# A nanobody against the helical face of a Geoglobus HMA domain

The site on this HMA domain-containing protein from Geoglobus posed a problem of mixed chemistry. Along one helix and its surroundings, methionines, cysteines and aromatic rings lay beside lysines and other polar groups. A binder had to cover the nonpolar surface while finding partners for the hydrogen-bonding groups it buried.

Target sequence: MRVKLELSGLTCHGCMMTVKNVLTKEGAKVVSIDLRSAEIEVDGDVERYIKAIERFGYSAKVVEASEP

Starting nanobody (VHH) sequence: QVQLVESGGGVVQPGRSLRLSCAASGSTDGINIEGWYRQAPGKQRELVASIDDVIDTTNYADSVKGRFTISRDNSKNTMYLQMNSLKPEDTAVYYCYARVFVGAAGGGVEEYDYWGQGTQVTVSS

Structure prediction before any mutation:
Amino acid sequence: MRVKLELSGLTCHGCMMTVKNVLTKEGAKVVSIDLRSAEIEVDGDVERYIKAIERFGYSAKVVEASEP
Amino acid sequence: QVQLVESGGGVVQPGRSLRLSCAASGSTDGINIEGWYRQAPGKQRELVASIDDVIDTTNYADSVKGRFTISRDNSKNTMYLQMNSLKPEDTAVYYCYARVFVGAAGGGVEEYDYWGQGTQVTVSS
């Protein structure tokens, strides 16, 4: 499943590195990332990825979800 | 807490090779093992090699280009430095380095840095 997340609170390159690593550690394949969004390929519930991002002080919400 | 542990250092003759490893353990969520630094006696710590995961690029100090190769094994949360054609001037303690960037209340970002304890590389005849 391909999911697009809208990201908030990222202001720098290092923020993108952290969020990418958080998502990868949770089992997502990060297709792309910038300061405002990420596209990920995942199996299962997206909520755990959002909560993982929030633990690091950022915000995320799903804005698109589709089959590959 | 995050711990970075380097290994693979040693004493070798000029022209030989070594492979360094850096493994992260502990609370490794969000950690980005960025690269390798080294510090020779009486000198400042200098960047040797780094990986930028966002733009998928690698960087090398001019003094090691063509001789050293940085790589990562994501499945093992481990970063490597292959050091070929070693020279006496490569003698140093080698450190791996990682960072985490955390969003703060009010929209700021806090940076947290992690260093390994270092592994000695000595190149001597």

All structures and binding outcomes described here were computed by a predictive model, and none was measured. Residues are numbered sequentially along each chain, not by an antibody scheme. Each candidate was made by editing the best nanobody so far, called the parent, and was compared with it.

## The three loops along the helix

The first candidate, p.Gly30Leu, was predicted to bind far worse and had no reliable docked structure. In the parent, Gly30 of CDR1 had only grazed target Thr18, Asn21, Val22 and Phe56. Light contact need not mean spare room: glycine may have suited a tight gap, or a backbone turn that other residues adopt poorly.

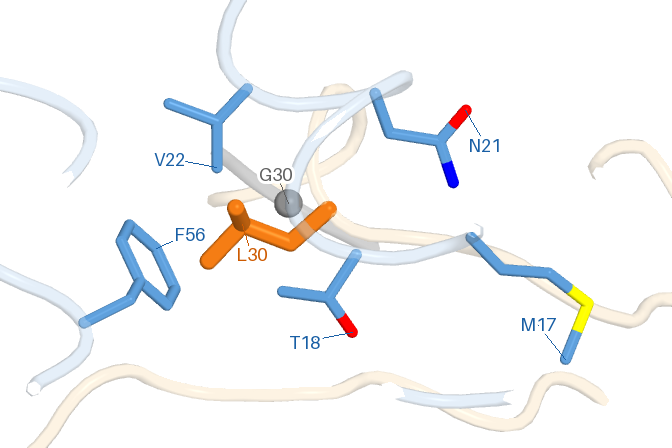
The p.Gly30Leu edit laid onto the parent's pose near target Thr18, Asn21, Val22 and Phe56, with the old residue gray, the new orange and the target blue. Dashes in these pictures mark polar contacts in a single prediction; the text goes by what most predictions agree on, which may be fewer bonds.

The combination p.Ile31His/p.Phe101Thr/p.Gly103Ile was far inferior by the score, and its placement was uncertain. All three original residues had made backbone hydrogen bonds: Ile31 in CDR1 to target Asn21, and in CDR3, Phe101 to target Thr18 and Tyr58, and Gly103 to the target Phe56 backbone. Phe101 had also rested on target Cys12 and Gly14. New side chains could have displaced these backbones, but no single edit could be blamed.

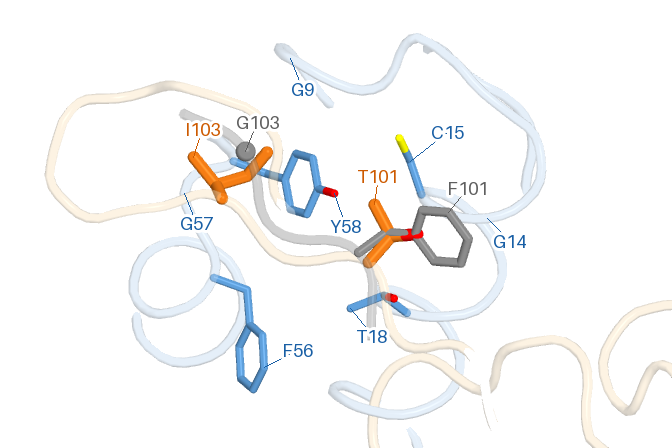
The p.Phe101Thr/p.Gly103Ile edits overlaid on the parent's pose near target Gly14, Thr18, Phe56 and Tyr58.

With p.Val54Ile in CDR2, predicted binding was improved. Valine had lain against target His13, Met16 and Met17, and isoleucine kept those contacts while reaching Lys20. The extra carbon probably covered more nonpolar surface, which the hydrocarbon stem of a lysine can also supply. Although binder Asp53 lost its backbone hydrogen bond to target Lys20, this candidate became the parent.

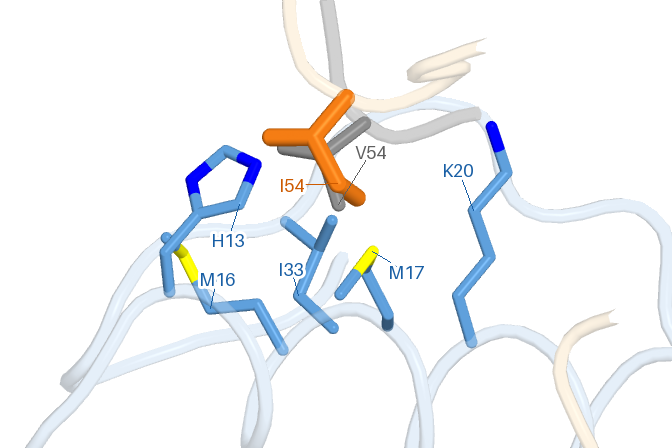
The p.Val54Ile edit beside target His13, Met16, Met17 and Lys20.

## CDR1 and the edge near target Lys25 and Phe56

The edit p.Asp29Ile greatly reduced predicted binding and left no trustworthy pose. Binder Asp29 had formed a salt bridge with target Arg55 and leaned on Phe56. Isoleucine could not pair with that charge, and in this parent it apparently gained too little in exchange.

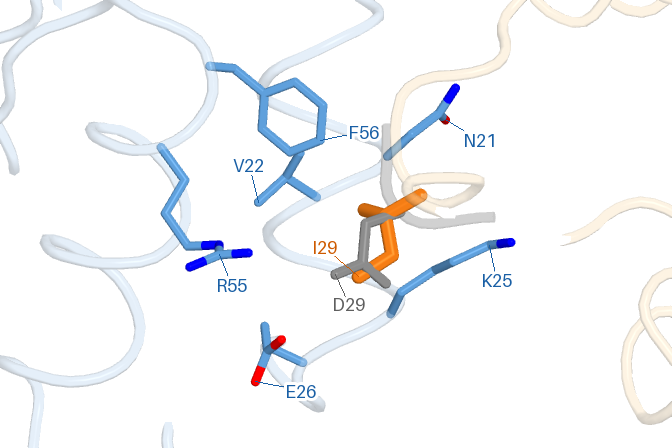
The p.Asp29Ile edit among target Val22, Lys25, Arg55 and Phe56.

One residue earlier, p.Thr28Gln was also predicted to bind far worse, without a dependable complex. Binder Thr28 had hydrogen-bonded to target Lys25. Glutamine can accept such a bond too, but its longer, more flexible side chain may have held the acceptor in the wrong place.

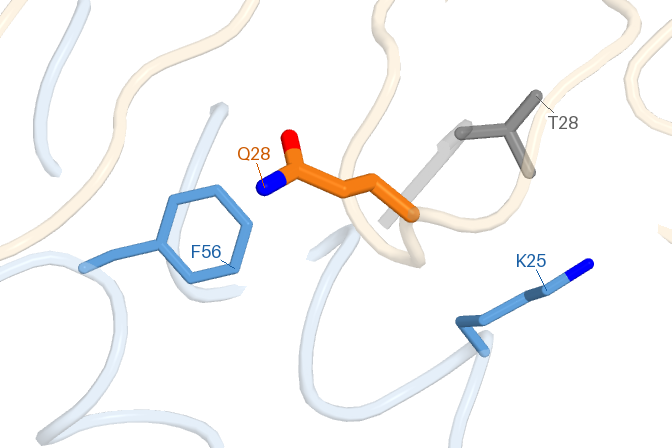
The p.Thr28Gln edit superimposed on the parent's pose near target Lys25 and Phe56.

The candidate p.Asp29Tyr/p.Asp52Tyr/p.Phe101Met was far inferior by the score and could not be placed with confidence. It removed the aspartate paired with target Arg55, the CDR2 aspartate that touched and hydrogen-bonded to target His13, and the ring on target Gly14. Two short acids had become bulky aromatics and a rigid ring had become a flexible chain, so the cause remained unresolved.

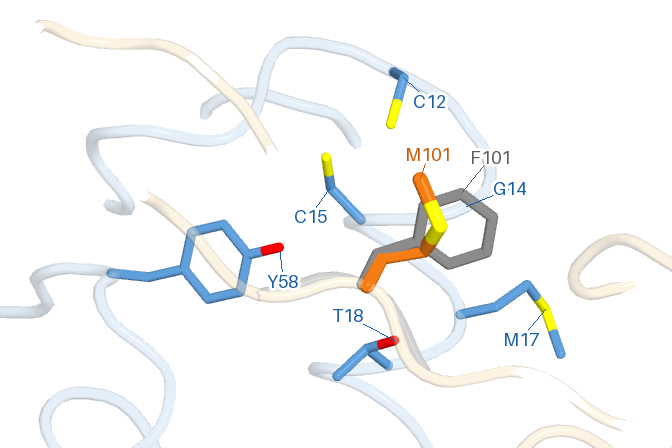
The p.Phe101Met edit near target Cys12, Gly14, Thr18 and Tyr58.

For p.Thr28Gln/p.Asp29Ile/p.Val100Ser, predicted binding was reduced, though less severely. Gln28 only brushed target Lys25, where threonine had made a hydrogen bond. Ile29 traded the salt bridge for packing against target Lys25 and Phe56. In CDR3, Ser100 hardly reached target Thr18 and Phe56, on which valine had rested, while binder Gly30 gained a backbone hydrogen bond to target Asn21. Both CDR1 edits had fared worse alone, hinting that the smaller residue at 100 helped the loop settle.

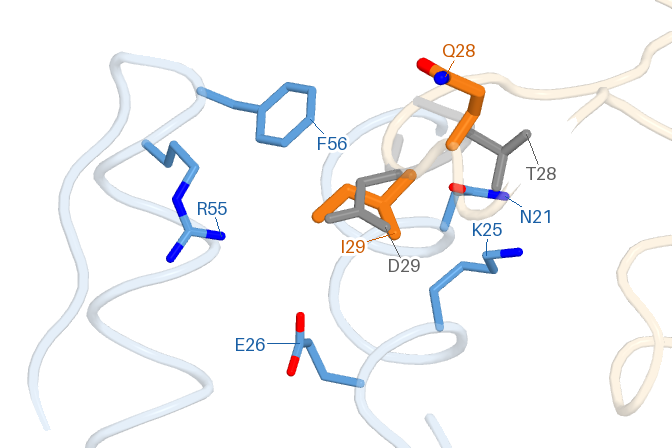
The p.Thr28Gln/p.Asp29Ile edits beside target Lys25, Arg55 and Phe56.

The single edit p.Gly30Thr was predicted to bind far worse, and the docking was unreliable. Threonine is smaller than leucine and can form hydrogen bonds, yet it too failed to replace the glycine facing target Thr18, Asn21 and Val22. This supported a constraint of space or backbone shape.

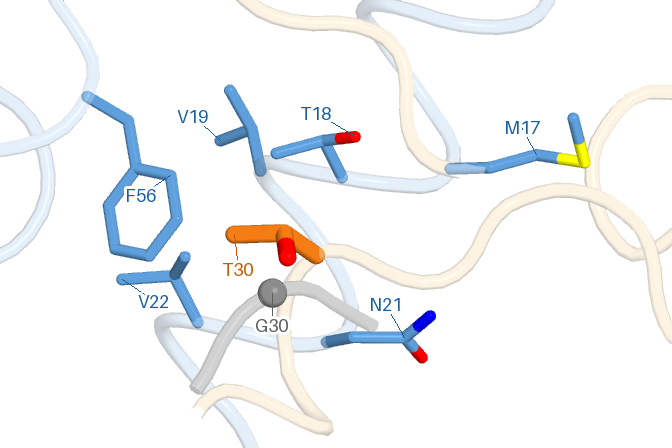
The p.Gly30Thr edit laid onto the parent's pose near target Thr18, Asn21, Val22 and Phe56.

## The helix from target Gly14 to Asn21

Predicted binding was sharply reduced by p.Gly30Phe/p.Ile54Gln/p.Phe101His, which yielded no convincing pose. The edits put a ring at the binder's glycine, an amide against target Met16 and Met17, and a smaller, polar ring over target Gly14. Crowding or burial of polar groups could each have contributed.

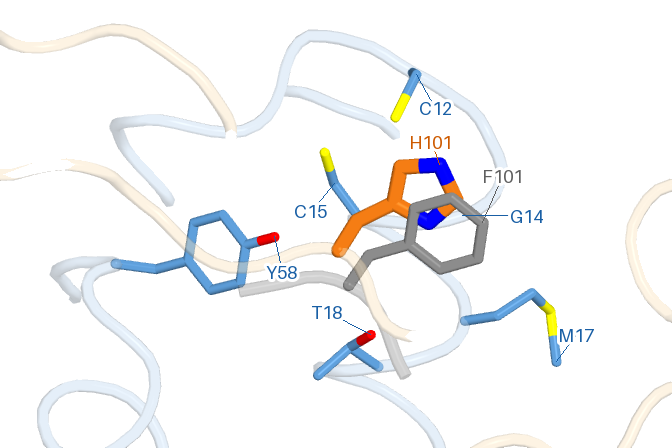
The p.Phe101His edit near target Cys12, Gly14, Thr18 and Tyr58.

On its own, p.Phe101Leu was far inferior by the score, again with uncertain placement. Leucine preserved the nonpolar character, so hydrophobicity alone seemed insufficient. A glycine such as target Gly14 leaves the helix backbone exposed, and a flat phenyl ring may have fitted there while positioning the binder's backbone for its bonds to target Thr18 and Tyr58.

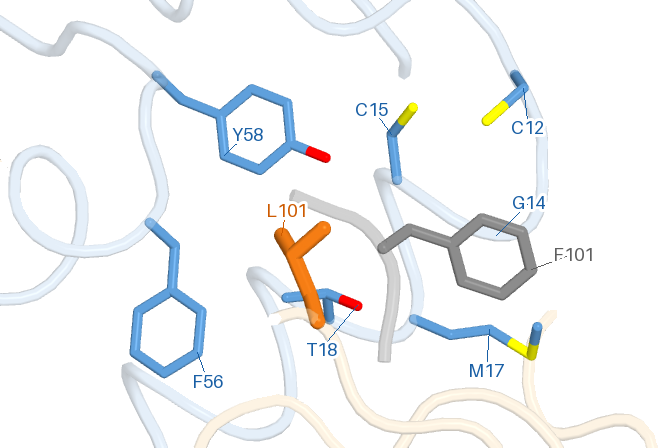
The p.Phe101Leu edit overlaid on the parent's pose near target Gly14, Thr18 and Tyr58.

The candidate p.Asp29Ile/p.Ile55Met/p.Val100Ser was predicted to bind better and became the parent. Ile29 gave up the salt bridge and settled against target Val22, Lys25 and Phe56. In CDR2, Met55 packed against target His13, which isoleucine had scarcely reached, while Ser100 drew back from target Thr18 and Phe56. CDR1 gained three hydrogen bonds: from the Thr28 backbone to target Lys25, from the Gly30 backbone to target Asn21, and from Asn32 to the target Met17 backbone.

The salt bridge was therefore dispensable in this setting. Shrinking residue 100 may have let CDR1 seat more closely, but neither that edit nor p.Ile55Met was tested alone.

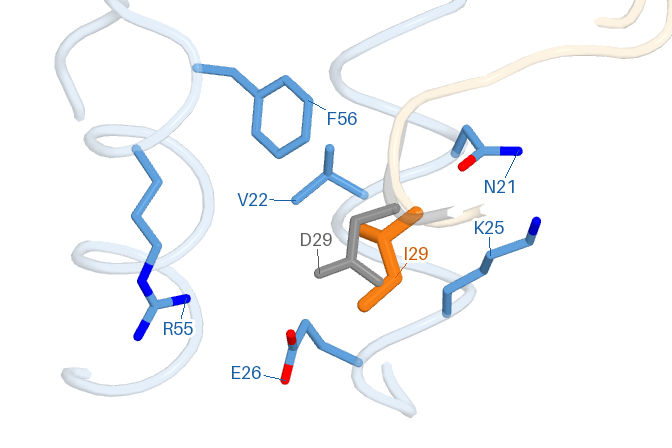
The p.Asp29Ile edit among target Asn21, Val22, Lys25, Arg55 and Phe56.

With p.Ser100His, predicted binding was greatly reduced. Histidine, like serine, made only glancing contact with target Thr18 and Phe56, yet all three new CDR1 hydrogen bonds disappeared. The bulkier residue presumably shifted the neighboring loop, showing how a position with little direct contact could still shape the interface.

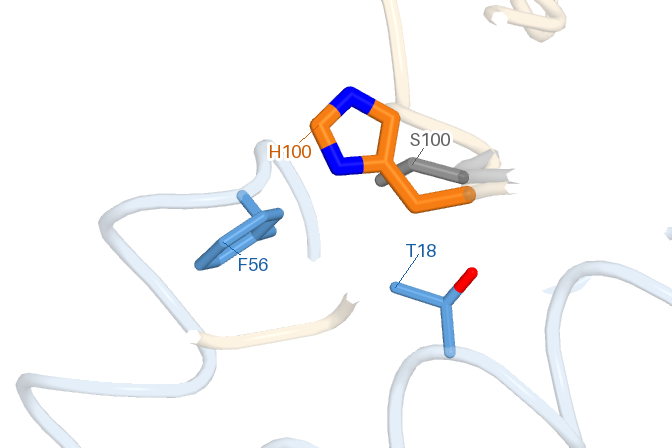
The p.Ser100His edit beside target Thr18 and Phe56.

## The nonpolar contacts of all three loops

The set p.Asp53Asn/p.Phe101Trp/p.Val109Gly was predicted to bind far worse and gave no credible complex. In the parent, the Asp53 backbone had regained its bond to target Lys20, Phe101 covered target Gly14, and Val109 of CDR3 touched target Cys15. The candidate lost a negative charge near the lysine, enlarged the ring and deleted a packing side chain, and these effects could not be separated.

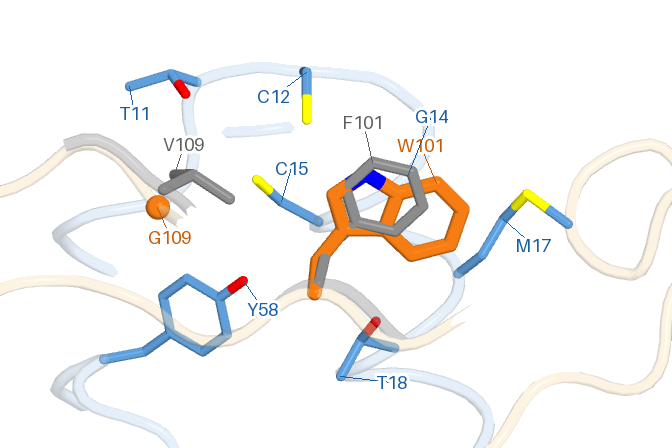
The p.Phe101Trp/p.Val109Gly edits near target Cys12, Gly14, Cys15 and Tyr58.

The candidate p.Ile29Asp/p.Gly30Phe/p.Ile54Val was far inferior by the score, with no secure pose. Two edits restored starting residues, giving up the isoleucines that had reached target Val22 and Lys20. The third put a ring on the residue whose backbone bonded to target Asn21. Earlier results at position 30 made that ring a suspect, although the reversions may also have been costly.

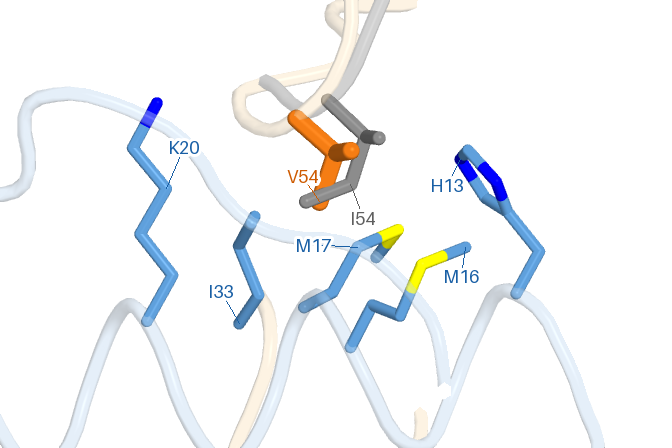
The p.Ile54Val edit beside target His13, Met16, Met17 and Lys20.

Predicted binding was also much reduced for p.Ile29Val/p.Ser100Asp/p.Phe101Leu, whose position on the target was doubtful. The edits shortened the side chain on target Val22, introduced a charge near target Thr18 and Phe56, and removed the ring from target Gly14. Since p.Phe101Leu alone had fared badly in an earlier parent, little could be learned about the other two.

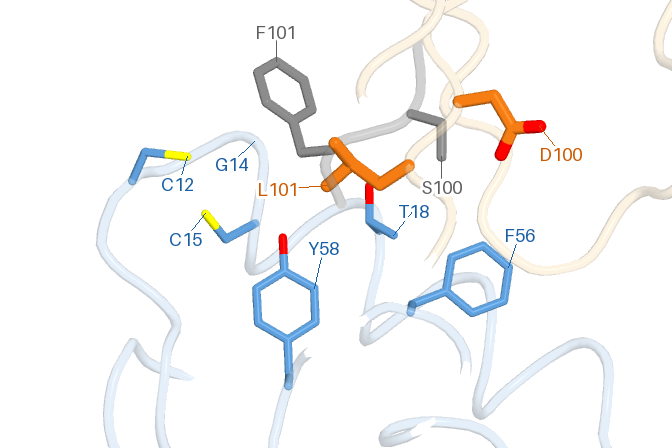
The p.Ser100Asp/p.Phe101Leu edits superimposed on the parent's pose near target Gly14, Thr18, Phe56 and Tyr58.

## Backbone contacts at target Phe56 and Asn21

After p.Gly103Ser, predicted binding was essentially unchanged, and the parent was kept. Serine retained the backbone-to-backbone hydrogen bond with target Phe56, added a bond to the target Gly57 backbone, and packed against Gly57 and Tyr58. The contacts did not explain why these additions brought no benefit.

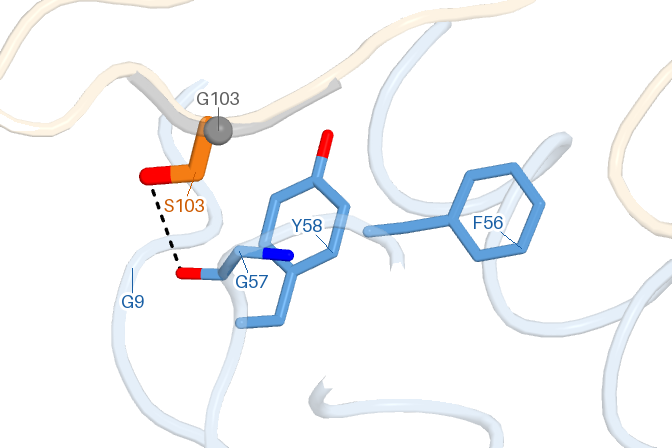
The p.Gly103Ser edit beside target Phe56, Gly57 and Tyr58.

The edit p.Ile31Asp was predicted to bind far worse and left the pose unsettled. Binder Ile31 had bonded to target Asn21 through its backbone, which aspartate could in principle also do. The nonpolar side chain may instead have supported the shape of CDR1, a reading consistent with the earlier histidine candidate.

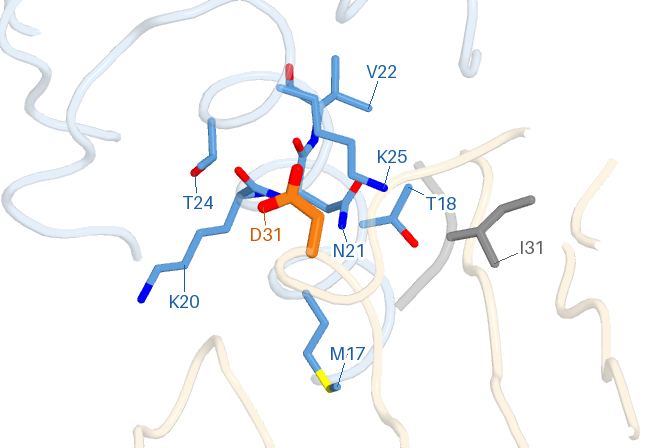
The p.Ile31Asp edit laid onto the parent's pose near target Met17, Lys20, Asn21 and Lys25.

## The whole interface

The best design carried p.Asp29Ile/p.Val54Ile/p.Ile55Met/p.Val100Ser. It was predicted to bind far better than the starting nanobody, with a confidently modelled interface.

Final sequence: QVQLVESGGGVVQPGRSLRLSCAASGSTIGINIEGWYRQAPGKQRELVASIDDIMDTTNYADSVKGRFTISRDNSKNTMYLQMNSLKPEDTAVYYCYARSFVGAAGGGVEEYDYWGQGTQVTVSS

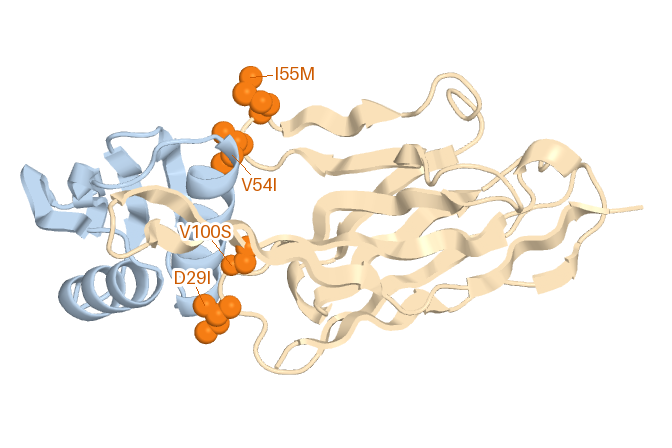
The final complex, with the target pale blue, the binder pale orange and side chains that differ from the start as orange spheres.

The predictions favored nonpolar side chains fitted to three patches. These were binder Ile54 on target His13, Met16, Met17 and Lys20; Phe101 on target Gly14; and Ile29 on target Val22, Lys25 and Phe56, which succeeded only alongside Ser100 and Met55. Binder Met55, Val102 and Val109 added packing on target His13, Phe56 and Cys15, respectively, though their separate contributions were untested.

Between those patches, the modelled interface relied on closely placed hydrogen bonds. Binder Thr28 and framework Asn77 engaged target Lys25, Asp52 engaged target His13, and Asn32 reached the target Met17 backbone. The backbones of binder residues 28, 30, 31, 53, 101 and 103 supplied the rest. The predictions favored a short hydroxyl side chain at 28, glycine at 30, isoleucine at 31, a small neutral residue at 100, and either glycine or serine at 103. They argued against glutamine at 28, added side chains at 30, an acid at 31, bulk at 100 and replacement of the phenyl ring at 101.